# A nanobody against a DUF424 family protein: changes at the interface

The site centres on a methionine near the end of a target helix, a flexible, greasy side chain with polar and charged neighbours. The target is a DUF424 family protein from Methanosarcinaceae archaeon Am2, and the sequence shown may be only one of its domains. Structures and binding effects here are all computed; none was measured.

Target sequence: MYVKTYKSEKNFMVAVCDRDLIGQKLKNEKCEIHVSASFYQGNEADAETVTRLLMSATTANLIGKKSVSCAIDCELIDPDSVIYFGDIPHALYFTI

Starting nanobody sequence: EVQLVESGGGLVQAGGSLRLSCVASGISIENSVLAWYRQPPGNERDWVATITKKRRFYADSVKGRFTVSRDNAKNTLYLQMNSLEPEDTATYYCWDRKNRIWGQGTLVTVSS

Predicted starting complex, target first:
């Protein structure tokens, strides 16, 4: 997985994506998302590293089966709140 | 209304132990995702531990020394802190993820 962090005084945003999704444009009946390298392509990370970062996050933006599964497994994301682009899951959360 | 009230902070010598409590009202802790954070003097609030229905997660800095647990009958979250170091000096906060509610904090001071 790729993980990229964005830290400010009050916020810690964690962006996570599956590696094979970088650069893709994904579309469903309601919306389109660009899996931008500038937004998602940070360091390579395993599930343990991603989980630790997600625990500290005030917001998260996750795309891909592995990435969203990390957030579901740590109970950060309700499976019912996941948005799909075909078979590709996307999830957001906010702590404010 | 959800409320979280921390207690059990104090002055302790390095190598000592301390147990913090967070009493919850307005939610059942059995079904809640709750966390401990700490804010060292002059620093940002750092994640310490999270408890979910099925799992417990710890920051690397406290793994093996701190244990998060709950007592459902008392609706209380605990943080058992062992082998305390001066770097553990901070105000400790309980946090509820669903409602985004913080407690008011309890101060822990670890002297050498």

Numbering runs sequentially along each chain, so it won't match standard antibody schemes.

The methionine is the target's M55. In the starting design, the binder's W47, T50 and F57 packed against it, while Y37 hydrogen-bonded to its backbone. Nearby, the binder's T52 met the target's E75, an acidic loop residue, and D60 formed a salt bridge with the target's R52. In CDR3, W95, R97 and R100 reached the loops around the target's E75 and T95.

## V33W + K53T

V33 in CDR1 and K53 in CDR2 both sat at the edge of the target's E75, with only slight contact. This design replaced them with a large aromatic and a small polar residue.

Predicted binding was stronger, and the design became the best so far. W33 packed on the target's M55 and E75 and hydrogen-bonded to the backbone of C74; T53 hydrogen-bonded to E75 through both side chain and backbone. The likely reason is the added contact, though the two changes were not separated.

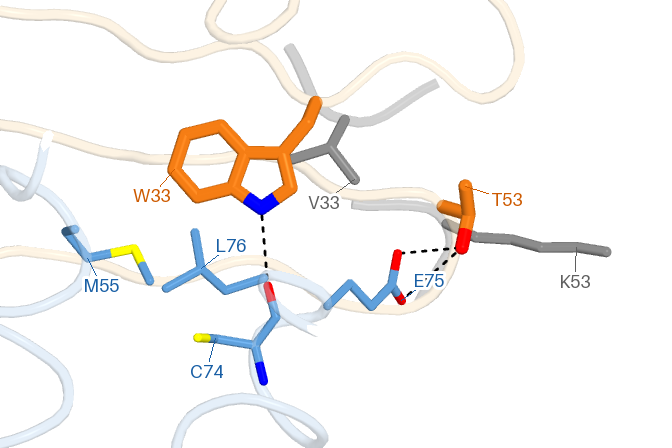
Close-up of V33W + K53T, with the old side chains gray, the new ones orange and the target's M55, C74, E75 and L76 blue. In every panel, a dashed line is a polar contact in that particular model; the text goes by what most predictions agree on, which may be fewer bonds.

## T52I + R55Y + F57L

All three positions are in CDR2. T52 hydrogen-bonded to and packed on the target's E75, R55 lightly touched D73 and E75, and F57 packed on T51, M55 and C74.

The design scored far below the best so far. Its model gave no reliable pose, so the new contacts can't be read. One plausible factor is that isoleucine cannot replace threonine's side-chain hydrogen bond to E75.

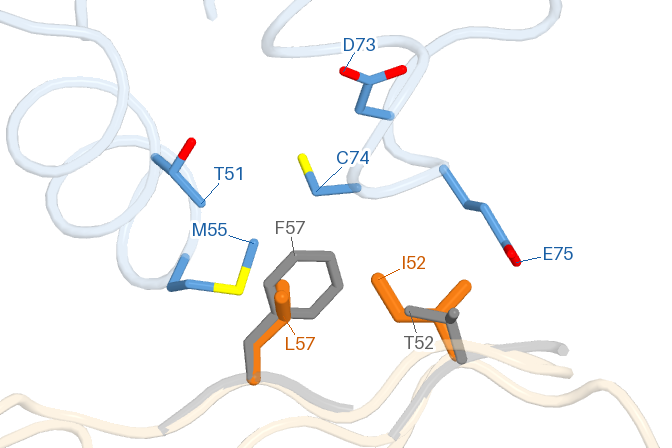
Close-up of T52I + R55Y + F57L, laid onto the earlier design's pose, with the target's T51, M55, D73, C74 and E75.

## T53R + R100N

T53 in CDR2 hydrogen-bonded to the target's E75 through side chain and backbone. R100 in CDR3 packed on T58 and T95 and hydrogen-bonded to T95.

The prediction put this design about level with the best so far, which stayed in place. R53 kept only the backbone hydrogen bond to E75, while N100 exchanged its earlier contacts for a hydrogen bond to the backbone of K10. Gains and losses may simply have balanced.

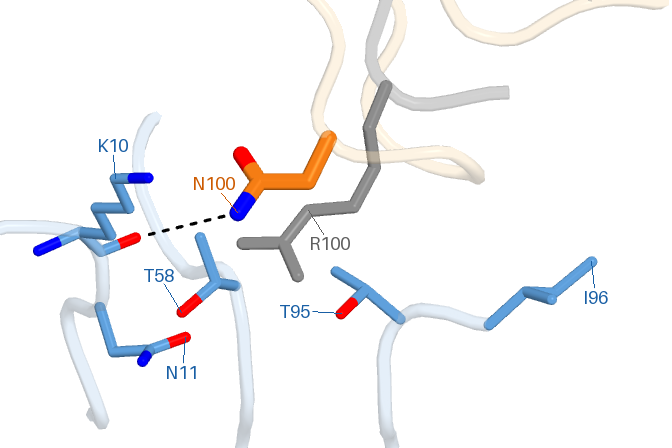
Close-up of the R100N change, with the target's K10, N11, T58, T95 and I96.

## W33Y + R97S

W33 packed on the target's M55 and E75 and hydrogen-bonded to the backbone of C74. R97, in CDR3, hydrogen-bonded through its side chain to the backbone of L54, M55 and A57, and packed on L76 and Y93.

This design fell far behind in the prediction, without a dependable pose. Serine is probably too short to replace arginine's long reach, but the tyrosine may share the blame.

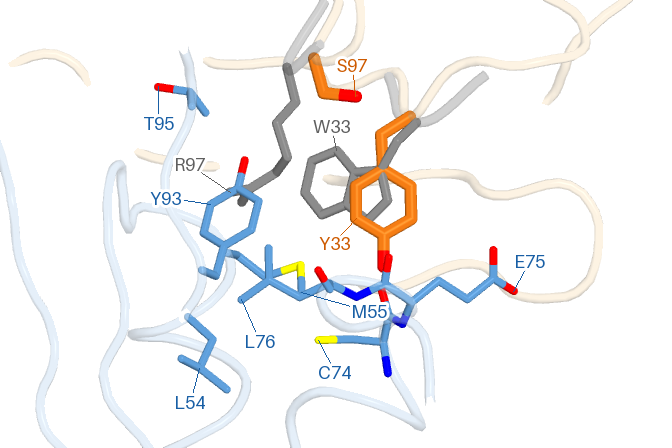
Close-up of W33Y + R97S, laid onto the earlier design's pose, with the target's L54, M55, C74, E75, L76, Y93 and T95.

## T53K + R97K

This design restored the starting lysine at 53, where T53 hydrogen-bonded to the target's E75, and put a lysine in place of R97, with its contacts to L54, M55, A57, L76 and Y93.

It came out ahead in the prediction and became the best design so far. K97 reproduced every listed contact of the arginine, as a long, positively charged side chain plausibly could. K53 kept the backbone hydrogen bond to E75 but lost the side-chain one. The binder's W33 also gained packing on L76, yet the contacts don't show which change mattered.

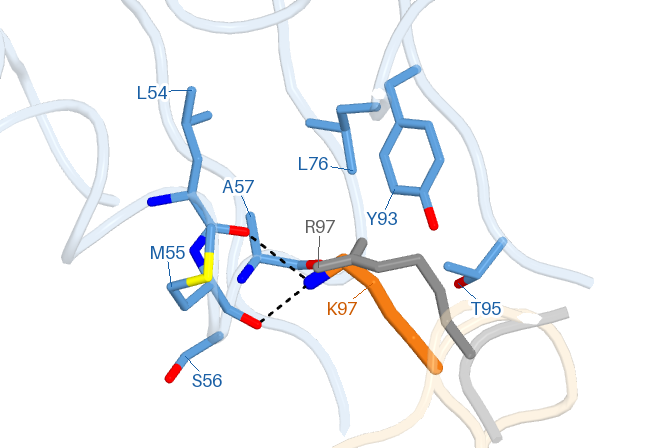
Close-up of the R97K change, with the target's L54, M55, S56, A57, L76, Y93 and T95.

## R55L + K98G

R55's side chain now hydrogen-bonded to the backbone of the target's D73, and its own backbone to E75. K98, in CDR3, shared a backbone-to-backbone hydrogen bond with I96.

Predicted binding was weaker, so the best design so far was unchanged. L55 packed on C74 and E75 in place of the arginine's hydrogen bonds, and G98 kept its link to I96. The binder's F57 lost its packing on T51. Glycine's added flexibility may have cost something, but the pair leaves this open.

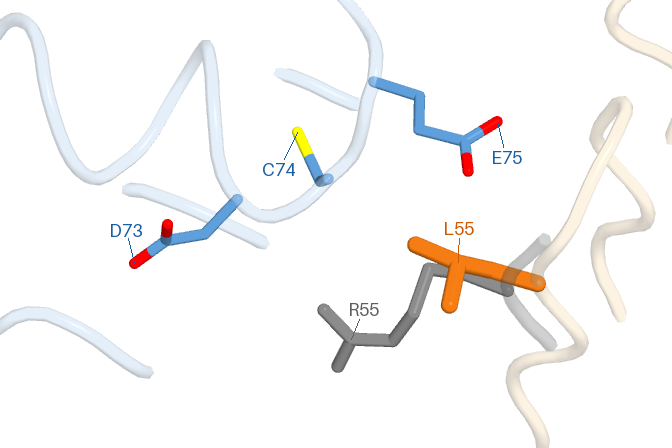
Close-up of the R55L change, with the target's D73, C74 and E75.

## K98G + N99H

These neighbours lie in CDR3. K98 held the backbone link to the target's I96, and N99 only grazed that residue.

The pair was predicted to impair binding. Neither G98 nor H99 kept a steady contact with the target, and the binder's K97 lost its hydrogen bonds to the backbone of L54 and M55. A new salt bridge between the binder's K63 and the target's E48 evidently did not compensate. Loss of the loop's hold near I96 is a reasonable explanation.

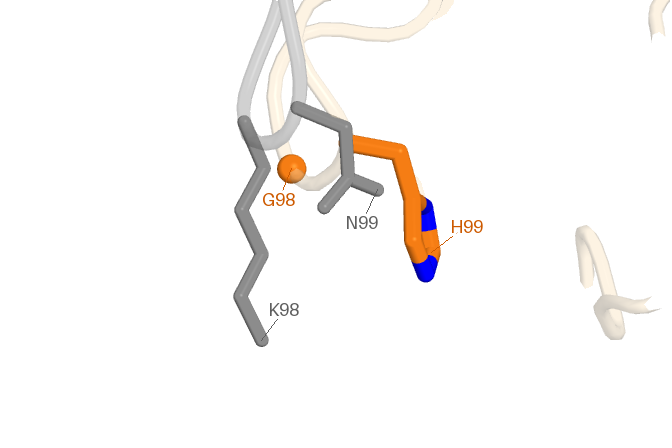
Close-up of K98G + N99H, with the old binder laid onto the new pose and no target residue close enough to be drawn.

## K54G + R55L + R100N

K54 packed on the target's E75 and bonded to it through its backbone. R55 hydrogen-bonded to D73's backbone and, through its own backbone, to E75. R100 packed on T58 and T95 and hydrogen-bonded to N11 and T95.

Predicted binding was far stronger, making this the best design so far. G54 kept its backbone bond to E75, L55 packed on C74 and E75, and N100 packed on T95 while hydrogen-bonding to the backbone of K10. Leucine's apolar packing may have helped, but the gain belongs to the trio.

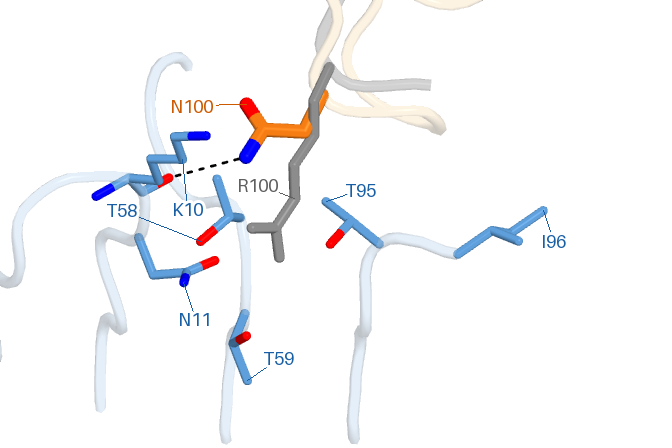
Close-up of the R100N change, with the target's K10, N11, T58, T59, T95 and I96.

## G54K + L55Y

G54 made its backbone hydrogen bond to the target's E75, and L55 packed on C74 and E75. This design restored the lysine at 54 and placed a tyrosine beside it.

It scored far below the best so far, and no reliable pose emerged. Tyrosine is bulkier and more polar than leucine, which may suit this spot poorly; the lysine's part is unresolved.

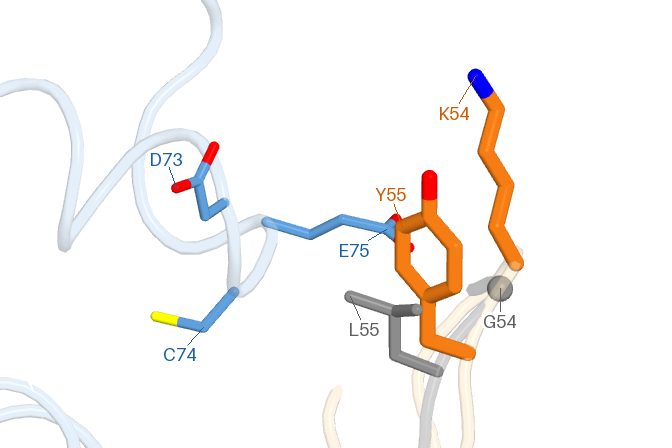
Close-up of G54K + L55Y, with the target's D73, C74 and E75.

## F57L + K98R + N99Y

F57 packed on the target's M55 and C74. K98 packed on I96 and shared the backbone link with it, while N99 barely reached it.

The design was far behind in the prediction. R98 retained both of lysine's contacts and Y99 gained packing on I96, but L57 touched only M55, and the binder's T50 lost its packing there. The smaller, non-aromatic leucine probably filled less space beside M55.

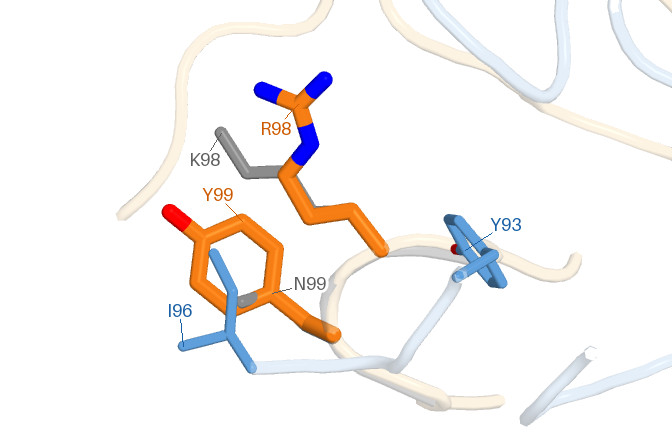
Close-up of the K98R + N99Y changes, with the target's Y93 and I96.

## T50V + F57L

T50, at the start of CDR2, packed on the target's M55, as did F57, which also covered C74.

This design was predicted to bind far more weakly. V50 only brushed M55, L57 lost C74, and the binder's W33 no longer packed on C74, E75 or L76. Reduced packing around M55 fits the result, though neither change was tested alone.

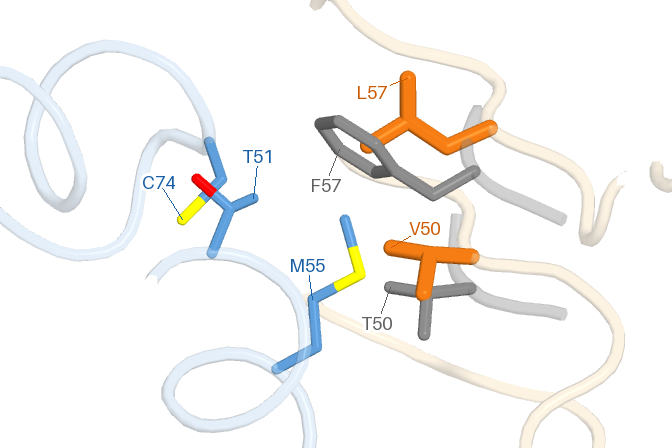
Close-up of T50V + F57L, with the target's T51, M55 and C74.

## K97I + K98F

K97 hydrogen-bonded through its side chain to the backbone of the target's L54, M55 and A57, and packed on L76 and Y93. K98 paired with I96 through the backbone and packed on it.

The prediction placed this design far below the best so far, with no trustworthy pose. Isoleucine's side chain cannot form hydrogen bonds, a likely handicap at 97.

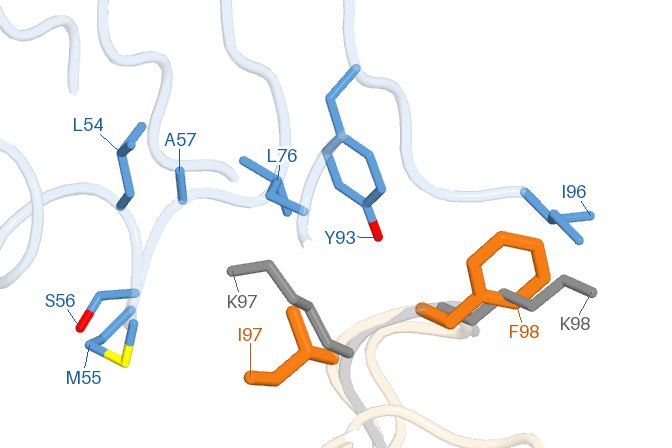
Close-up of K97I + K98F, laid onto the earlier design's pose, with the target's L54, M55, S56, A57, L76, Y93 and I96.

## N99T + N100G

N99 made slight contact with the target's I96. N100 hydrogen-bonded to the backbone of K10 and packed on T95.

Predicted binding was far weaker. T99 stayed marginal, and G100, with no side chain to offer, lost the bond to K10 and most of its contact with T95. That loss is the clearest candidate for the drop.

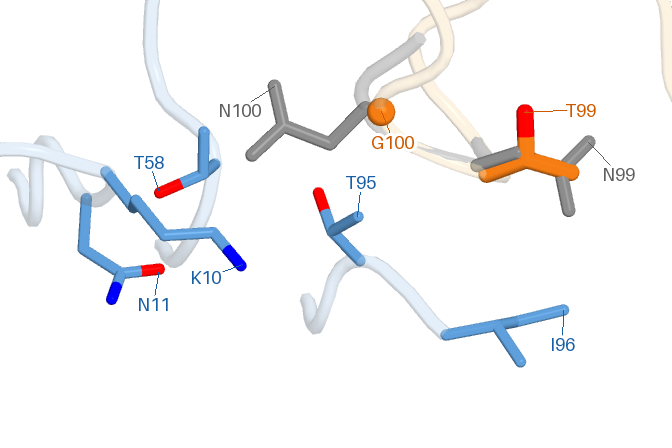
Close-up of N99T + N100G, with the target's K10, N11, T58, T95 and I96.

## S32A + G54R + K98G

S32 in CDR1 had no steady contact with the target. G54 held E75 through its backbone, and K98 packed on and backbone-paired with I96.

The design came out behind the best so far. A32 remained out of contact, R54 gained packing and a salt bridge with E75, and G98 lost its packing on I96. The extra salt bridge evidently did not rescue the combination; the lost side chain at 98 may have contributed.

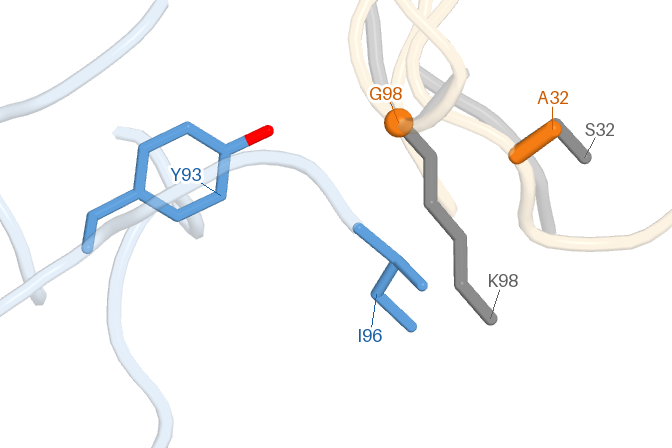
Close-up of the S32A + K98G changes, with the target's Y93 and I96.

## W33Y + L55S

W33 packed on the target's M55, C74, E75 and L76, and L55 on C74 and E75.

This pair was predicted to impair binding greatly. Y33 hydrogen-bonded to the backbone of C74 and S55 to E75, but both lost their packing. Polar contacts apparently could not repay the lost apolar and aromatic surface.

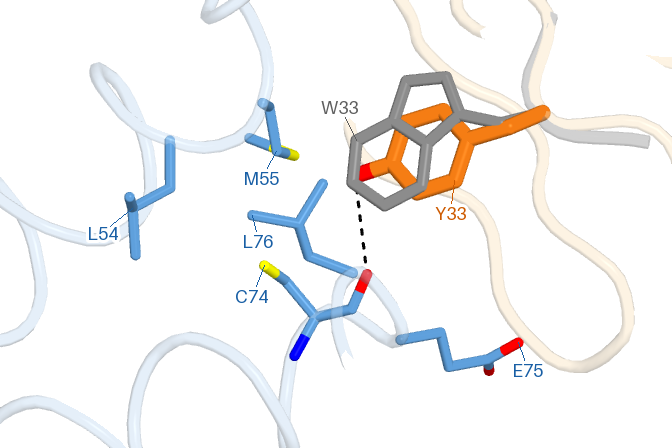
Close-up of the W33Y change, with the target's L54, M55, C74, E75 and L76.

## L55G + F57L

L55 packed on the target's C74 and E75, and F57 on M55 and C74.

Predicted binding dropped far below that of the best so far, and the pose could not be trusted. Both changes remove side-chain bulk, a probable cause, but their shares are unknown.

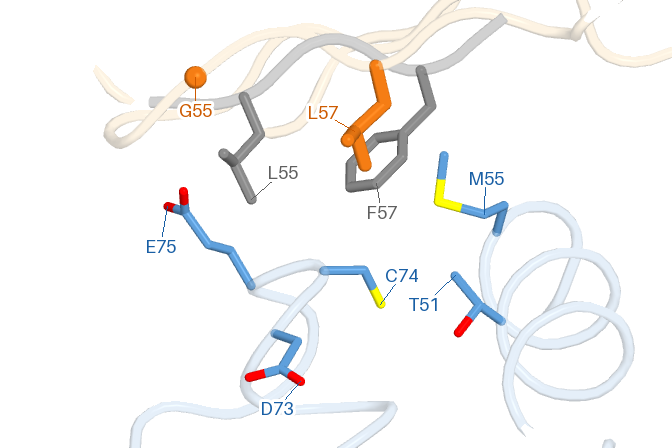
Close-up of L55G + F57L, with the target's T51, M55, D73, C74 and E75.

## W33F + T52Y

W33 covered the target's M55, C74, E75 and L76. T52 hydrogen-bonded to and packed on E75.

The design scored far lower in the prediction, again without a reliable pose. Phenylalanine is smaller than tryptophan and tyrosine much larger than threonine, so either could have disturbed the fit.

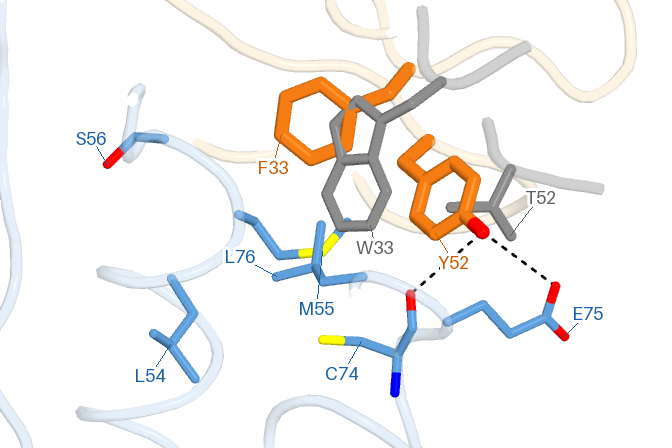
Close-up of W33F + T52Y, with the target's L54, M55, S56, C74, E75 and L76.

## The final design

The overall best was the K54G + R55L + R100N design, which also carried V33W and R97K from earlier steps. Its predicted binding was far stronger than that of the starting nanobody.

Final nanobody sequence: EVQLVESGGGLVQAGGSLRLSCVASGISIENSWLAWYRQPPGNERDWVATITKGLRFYADSVKGRFTVSRDNAKNTLYLQMNSLEPEDTATYYCWDKKNNIWGQGTLVTVSS

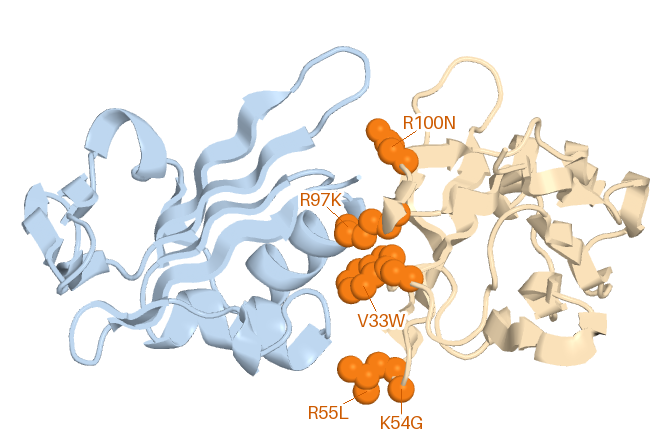
The whole final complex, with the target pale blue, the binder pale orange and the side chains that differ from the start shown as orange spheres.

## What this target wants from a binder

The predictions favor a broad, mostly apolar cover over the target's M55 and C74. The binder's W33 and F57 supply aromatic bulk: tyrosine or phenylalanine at 33, and leucine at 57, appeared only in designs that fell far behind, always alongside other changes. T50 adds packing on M55, and valine there is doubtful.

Around the target's E75, a small polar T52 is favored over isoleucine or tyrosine. Position 53 looks tolerant, and glycine at 54 fits the best design. Leucine at 55 seems to work in the right company, since it also appeared in one weaker design; tyrosine, serine and glycine there are poor bets.

In CDR3, position 97 favors a long, positively charged side chain that reaches the backbone of L54, M55 and A57; serine and isoleucine look unsuitable. Lysine at 98 is the safest choice beside I96, as every design with glycine, arginine or phenylalanine there lost ground. Asparagine at 99 is best left alone, and at 100 it offers a polar reach to K10 that glycine lacks. Because nearly all of this comes from combined changes, single changes at 33, 55, 57 and 98 would be the most informative next tests.